User: The target is the peptide methionine sulfoxide reductase MsrB: MKETKGTEKQDAPAEKSEEQWKEVLSKDQYIVLRQKGTEAPFTGKYYANKEKGTYLCAACGQELFSSDTKYDSGSGWPSFFKPLADDKVTLKEDHSHFMERTEVVCSRCGSHLGHVFDDGPKPTGKRFCMNSISMDFKKEE

The starting binder is a nanobody: EVQLVESGGGVVQPGGSLRLSCVASRIPVGLYAMAWYRQTPGNQRDWLATIASNGYLKYADSVKGRFTVSRDNAKNTVYLQMNSLRPEDTALYYCRDMEGGYWGQGTLVTVSS

Modelled complex:
């Protein structure tokens, strides 16, 4: 049984040190969720998933997207036209490399999920382009 | 600044062929998912085809078997070979970097009898 010494939950939700994240995430999950990696296109297990259910942050378990908003964007990554609610994700400017993009992170734990673009379908016109490894899927019964 | 410049559009008879080119500046086309879209007046841009950085290809059902996407990394160019063209293929055709969100200016294809 592992005890967390001197630990009282701080005011900030779901905080872990990066060393604690390395202990609970697989190596590949850590690279994408915490170090802003991107999985290879067309390889993620949820790219072609058409099952009904809810997509969760793989790091902290927060509900992020419904299968009802998932669509085939042709991008090679699972894509959604909106999150379950606006407060499930946080949008951040990303000026990495010579690109200007909008990063999408889990609002609860700050883990990197992907990027959002303005080439999506009605009704939102948005494409939330997410890494499969950043998410878990809870199939609807 | 990233620029994508499409060319190769024009007027062609039904059943004909065209090859579109998209020359990129400031991004290597081999490192990103590059795609073709088209737009008719009053409609959103429709995705047609993608060539991914790892060489994977995907096509919309409406063009599968008739269109082929490819690229030449030495020329930093993406191509769309369009065969068996139909009047409903008449549109403004765009190249896009799907990972950086950049659009080209478009090239017009008109398929008319």
């Amino acid at each position: 049984m592992k005890e967390t010494k001197g630990t009282e939950k701080q005011d900030a939700p779901a905080e872990k040190s990066e060393e604690q994240w390395k202990e609970v995430l697989s190596k590949d999950q850590y690279i994408v969720l915490r170090q802003k990696g991107t999985e290879a296109p067309f390889t993620g297990k949820y790219y072609a998933n058409k099952e009904k259910g809810t997509y969760l942050c793989a790091a902290c378990g927060q509900e992020l997207f419904s299968s009802d908003t998932k669509y085939d964007s042709g991008s090679g990554w699972p894509s959604f036209f909106k999150p379950l609610a606006d407060d499930k994700v946080t949008l951040k400017e990303d000026h990495s490399h010579f690109m200007e993009r909008t990063e999408v992170v889990c609002s609860r734990c700050g883990s990197h999920l992907g990027h959002v673009f303005d080439d999506g379908p009605k009704p939102t016109g948005k494409r939330f382009c997410m890494n499969s490894i950043s998410m878990d899927f809870k199939k609807e019964e | 600044e990233v620029q994508l410049v499409e060319s190769g559009g024009g007027v062609v008879q039904p059943g004909g062929s065209l090859r579109l080119s998209c020359v990129a500046s400031r991004i290597p086309v081999g490192l990103y998912a590059m795609a073709w879209y088209r737009q008719t007046p009053g409609n959103q841009r429709d995705w047609l085809a993608t060539i991914a950085s790892n060489g994977y290809l995907k096509y919309a059902d409406s063009v599968k078997g008739r269109f082929t996407v490819s690229r030449d990394n030495a020329k930093n160019t993406v191509y769309l070979q369009m065969n068996s063209l139909r009047p409903e293929d008449t549109a403004l055709y765009y190249c896009r970097d799907m990972e950086g969100g950049y659009w080209g200016q478009g090239t017009l294809v008109t398929v008319s009898s």

Where does it sit?

Reply: Numbering each chain sequentially, the binder's CDR2 covers target Pro41 and Phe42, while CDR3 meets target Gly74, Ser75, Trp77, Met99, Arg101, Asp119 and Arg127. The structures and every change in binding are predictions, not measurements.

User: Binder Arg26, in CDR1, only grazes target Phe98. Is methionine in its place neutral for binding?

Reply: Yes, it is predicted to be neutral and is not kept. Met26 has no lasting contact, though binder Trp47 now meets target Ser73. The position seems peripheral.

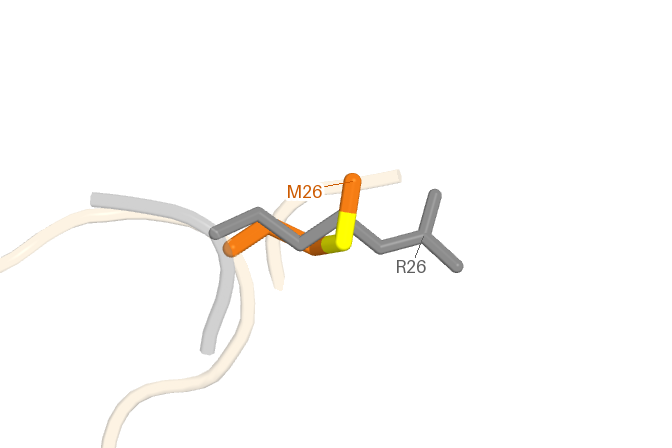
Methionine (orange) in place of Arg26 (gray), with no target residue (blue in close-ups) near enough to draw. The close-ups each come from a single predicted structure, whose polar contacts are dashed; only those that persist from model to model count as bonds in the text.

User: In CDR1, Pro28 makes no steady contact; in CDR2, Thr50 hydrogen-bonds to target Gly74's backbone. Would glutamate in place of Pro28 plus isoleucine in place of Thr50 bind better or worse?

Reply: Far worse, by prediction, with no reliable pose. Isoleucine lacks the hydroxyl for that bond, a plausible cause, but neither mutation is isolated.

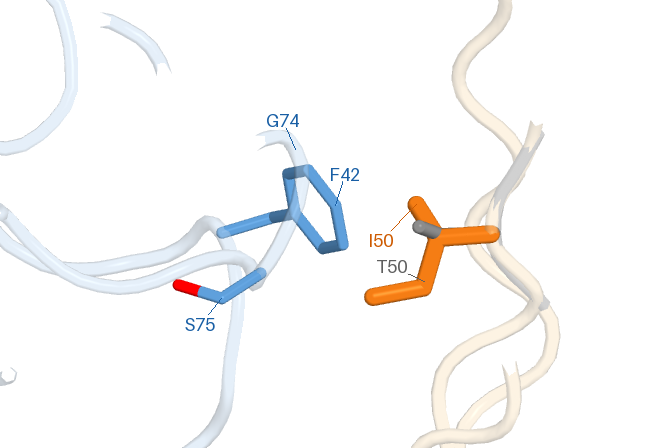
Isoleucine in place of Thr50, overlaid on the earlier pose, with target Phe42, Gly74 and Ser75.

User: CDR1's Ala33 brushes target Ser75 and Trp77, and CDR2's Ser53 brushes target Pro41. What would you anticipate from glycine in place of Ala33 with threonine in place of Ser53?

Reply: Essentially no predicted change, so neither is kept. Gly33 loses touch, while Thr53 still brushes Pro41. Binder Gln44 and Trp47 gain contacts, perhaps offsetting losses at binder Asn54, Glu99 and Tyr102.

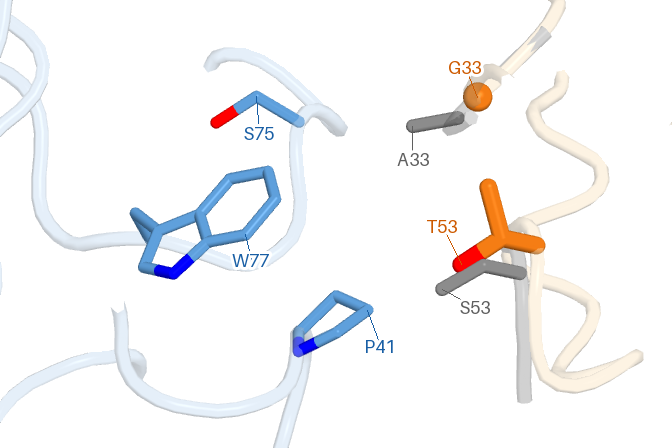
Glycine in place of Ala33 and threonine in place of Ser53, with target Pro41, Ser75 and Trp77.

User: CDR3's Met98 lies against target Gly74 and Ser75, and its backbone hydrogen-bonds to target Arg127. Is aspartate in its place neutral?

Reply: No, it is predicted to be very detrimental, and the pose is uncertain. A short, charged side chain probably cannot replace methionine's nonpolar packing.

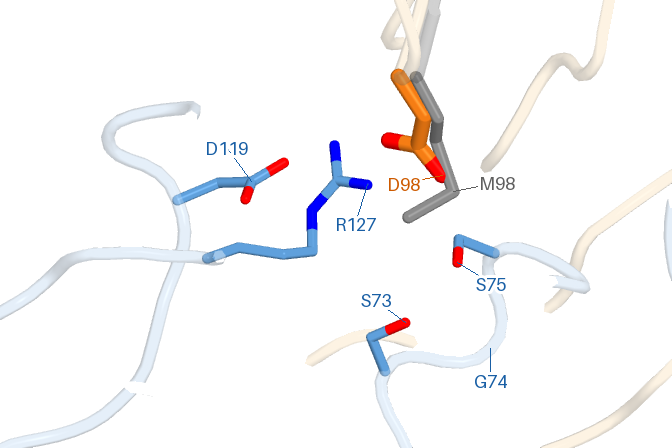
Aspartate in place of Met98, overlaid on the earlier pose, with target Gly74, Ser75, Asp119 and Arg127.

User: CDR2's Tyr56 rests on target Phe42. CDR3's Glu99 rests on target Trp77 and bonds through its backbone to target Arg101. Would arginine in place of Tyr56 with tryptophan in place of Glu99 bind better or worse?

Reply: Computed binding is far worse, with no dependable pose. Lost aromatic packing, crowding by tryptophan, or both could be responsible.

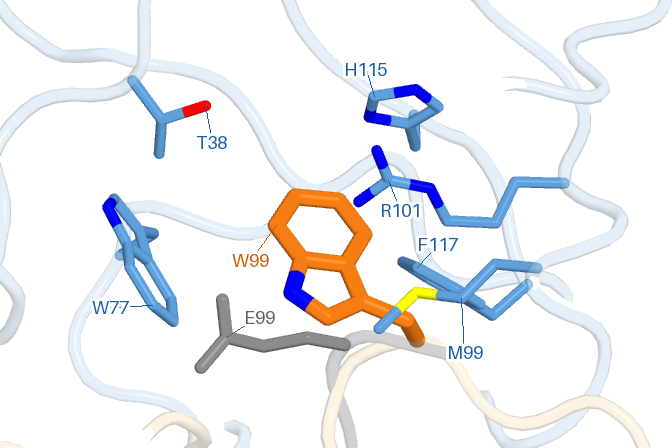
Tryptophan in place of Glu99, overlaid on the earlier pose, with target Trp77, Arg101 and Phe117.

User: Next to binder Glu99, Gly100 skims target Met99, Glu100, Arg101 and Phe117. What would you expect from isoleucine in place of Glu99 with tyrosine in place of Gly100?

Reply: A large predicted decline. The new contacts are uncertain, but a branched residue followed by a bulky one may distort CDR3.

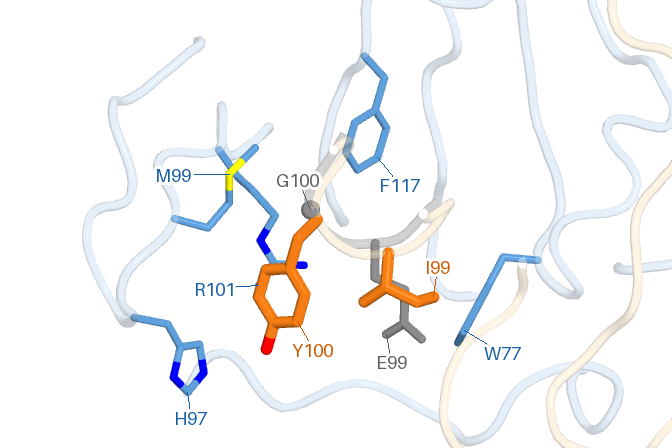
Isoleucine in place of Glu99 and tyrosine in place of Gly100, with target Trp77, Met99 and Arg101.

User: CDR2's Ala52 nestles against target Pro41 and Phe42. Is isoleucine in place of Ala52 neutral when paired with phenylalanine in place of Met98, over target Gly74 and Ser75?

Reply: No, the pair is predicted to be detrimental, and no clear pose emerges. Either larger side chain might overfill its space.

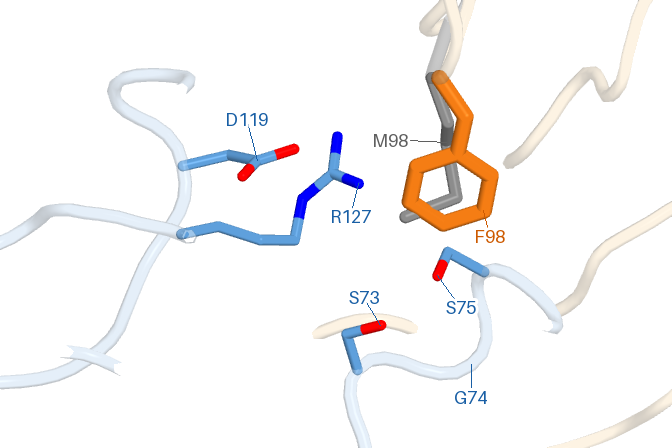
Phenylalanine in place of Met98, with target Gly74, Ser75 and Arg127.

User: Would asparagine in place of both Ser53 and Tyr56, which face target Pro41 and Phe42 respectively, bind better or worse?

Reply: Far worse in the prediction, without a trustworthy pose. Small, polar asparagine probably covers Phe42 poorly, although the mutation at 53 may contribute.

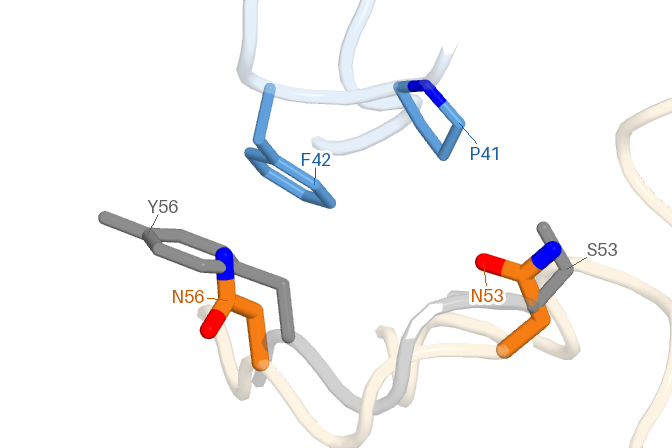
Asparagine in place of Ser53 and Tyr56, with target Pro41 and Phe42.

User: What would you anticipate from phenylalanine in place of Gly100 alone, where the binder skims target Met99 and Phe117?

Reply: A steep decline in predicted binding, with the placement unresolved. This trial isolates the glycine: there may be no room for a ring, or the loop may need glycine's backbone freedom.

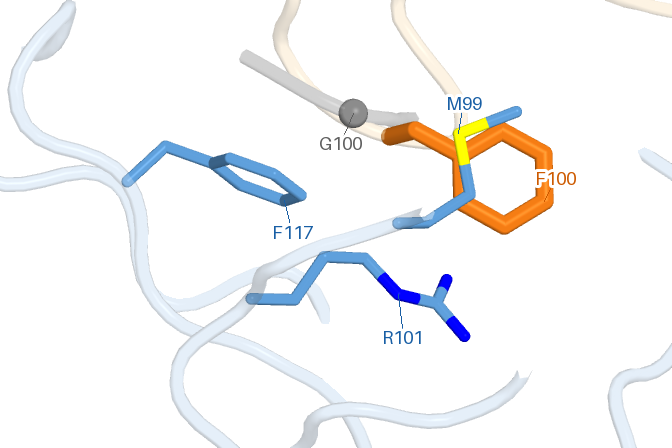
Phenylalanine in place of Gly100, with target Met99, Arg101 and Phe117.

User: Is it neutral to put aspartate in place of that Gly100 and tyrosine in place of Thr50, the partner of target Gly74?

Reply: No, modelled binding falls sharply, and the pose is doubtful. Tyrosine is probably too long to reproduce threonine's bond, and losing the glycine could hurt independently.

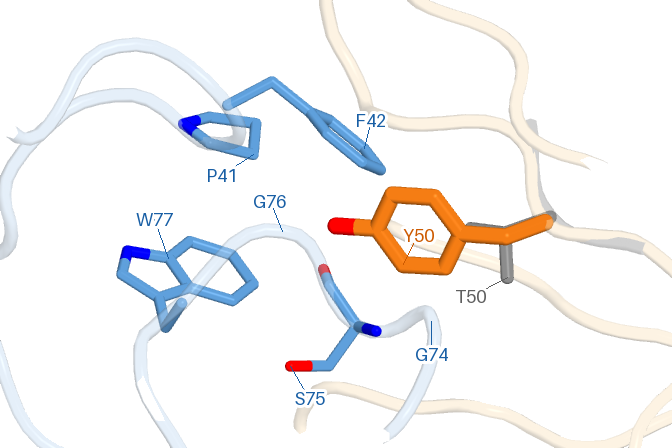
Tyrosine in place of Thr50, overlaid on the earlier pose, with target Phe42, Gly74 and Trp77.

User: Neither Pro28 nor Gly30 in CDR1 steadily touches the target. Would isoleucine in place of Pro28 with serine in place of Gly30 bind better or worse?

Reply: Better, by prediction, and this becomes the best design so far. Neither new residue makes a steady contact, so contacts do not explain the gain. A change in loop shape is possible.

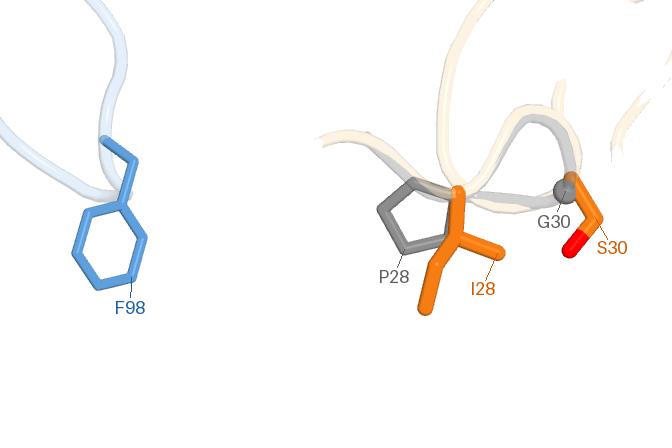
Isoleucine in place of Pro28 and serine in place of Gly30, with target Phe98.

User: In that design, CDR3's Arg96 lies against target Asp119 in a salt bridge, but also near the positive target Arg127. What would you expect from asparagine in its place?

Reply: A large predicted decline, with no settled pose. The salt bridge likely outweighs any repulsion, and short, neutral asparagine cannot supply it.

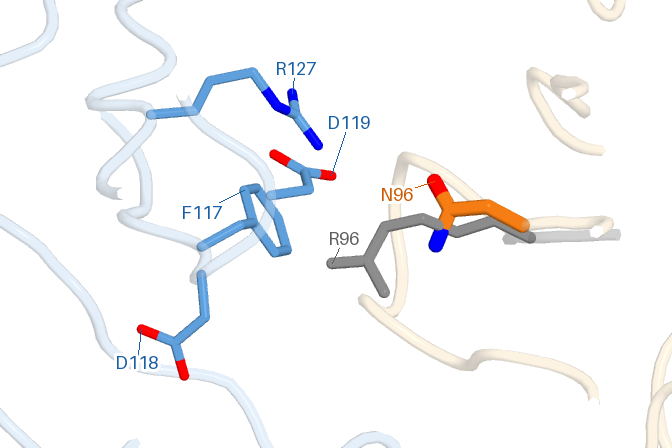
Asparagine in place of Arg96, with target Asp118, Asp119 and Arg127.

User: Binder Met98 now touches target Gly74, Ser75 and Arg127. Is leucine in its place neutral?

Reply: No, it is predicted to be detrimental. Leu98 keeps Ser75 and the backbone bond to Arg127 but loses packing against Gly74 and Arg127. Binder Asn54 also stops packing against target Pro41. Methionine's slender reach seems to matter beyond hydrophobicity.

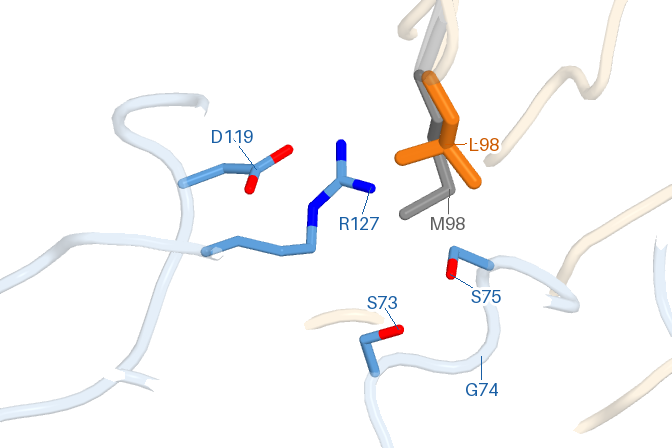
Leucine in place of Met98, with target Gly74, Ser75 and Arg127.

User: Would valine in place of Ala33, which only brushes target Ser75 and Trp77, bind better or worse than the best design so far?

Reply: Better in the prediction, so it is carried forward. Val33 presses against target Pro41, Ser75 and Trp77, and binder Thr50 gains contact with target Phe42. Two extra methyl groups probably fill a largely nonpolar gap that alanine and glycine leave open.

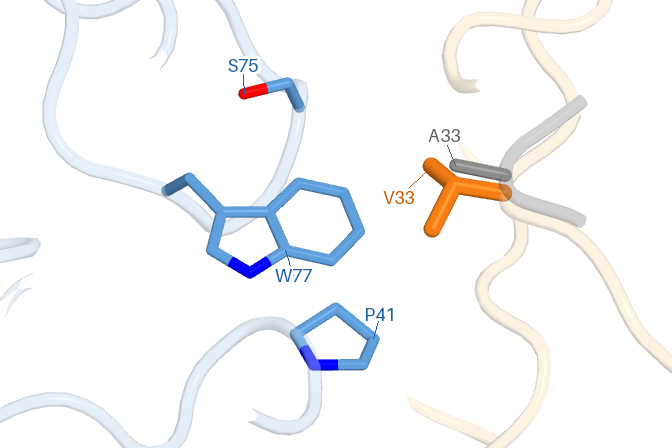
Valine in place of Ala33, with target Pro41, Ser75 and Trp77.

User: Binder Arg26 still grazes target Phe98, and binder Tyr56 covers target Phe42. What would you anticipate from lysine in place of Arg26 with glycine in place of Tyr56?

Reply: A large drop in computed binding. Lys26 makes no lasting contact, Gly56 hardly reaches Phe42, and binder Glu99 loses its bond to target Arg101. Since position 26 tolerates methionine, the missing ring is the likelier cause, though it is not isolated.

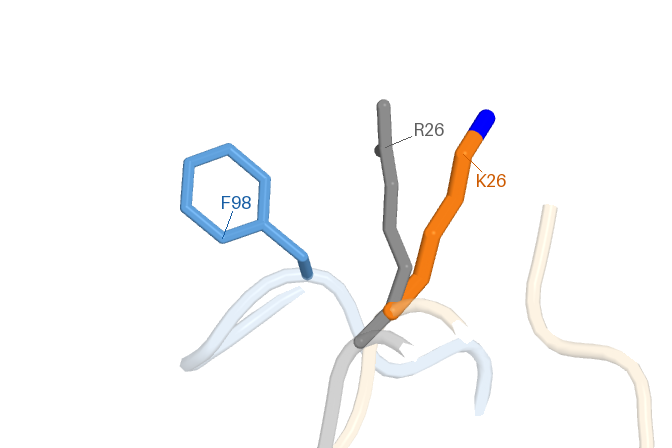
Lysine in place of Arg26, with target Phe98.

User: Which design is best overall?

Reply: The one carrying Ile28, Ser30 and Val33. It is predicted to bind far better than the start, with moderate confidence in its interface: EVQLVESGGGVVQPGGSLRLSCVASRIIVSLYVMAWYRQTPGNQRDWLATIASNGYLKYADSVKGRFTVSRDNAKNTVYLQMNSLRPEDTALYYCRDMEGGYWGQGTLVTVSS

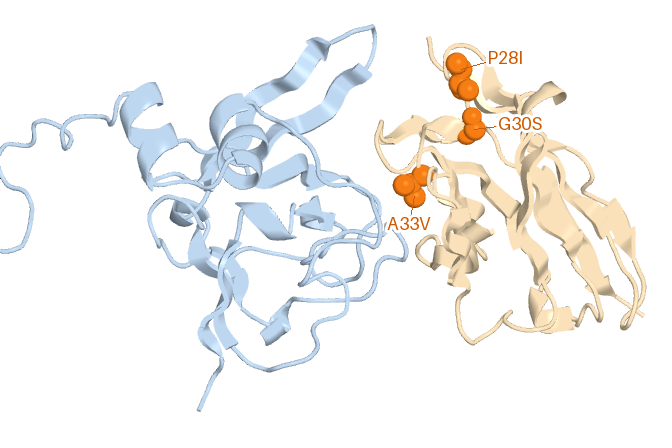
The final complex, with the target pale blue, the binder pale orange and the mutated side chains as orange spheres.

User: What does this target want from a binder?

Reply: The predictions favor nonpolar cover for target Pro41, Phe42 and Trp77, supplied by binder Val33, Ala52 and Tyr56, and a slender Met98 over target Gly74 and Ser75. Binder Thr50 and Asn54 offer hydrogen bonds to the target's backbone, while the binder's positive Arg96 and Lys58 pair with target Asp119 and Asp72. Ile28 and Ser30 are favored together, without steady contact.

In the binder, they argue against replacing Met98, removing Arg96's charge or adding bulk at Gly100. Replacing Thr50, Ala52, Tyr56 or Glu99 also looks risky, though that evidence comes only from paired mutations.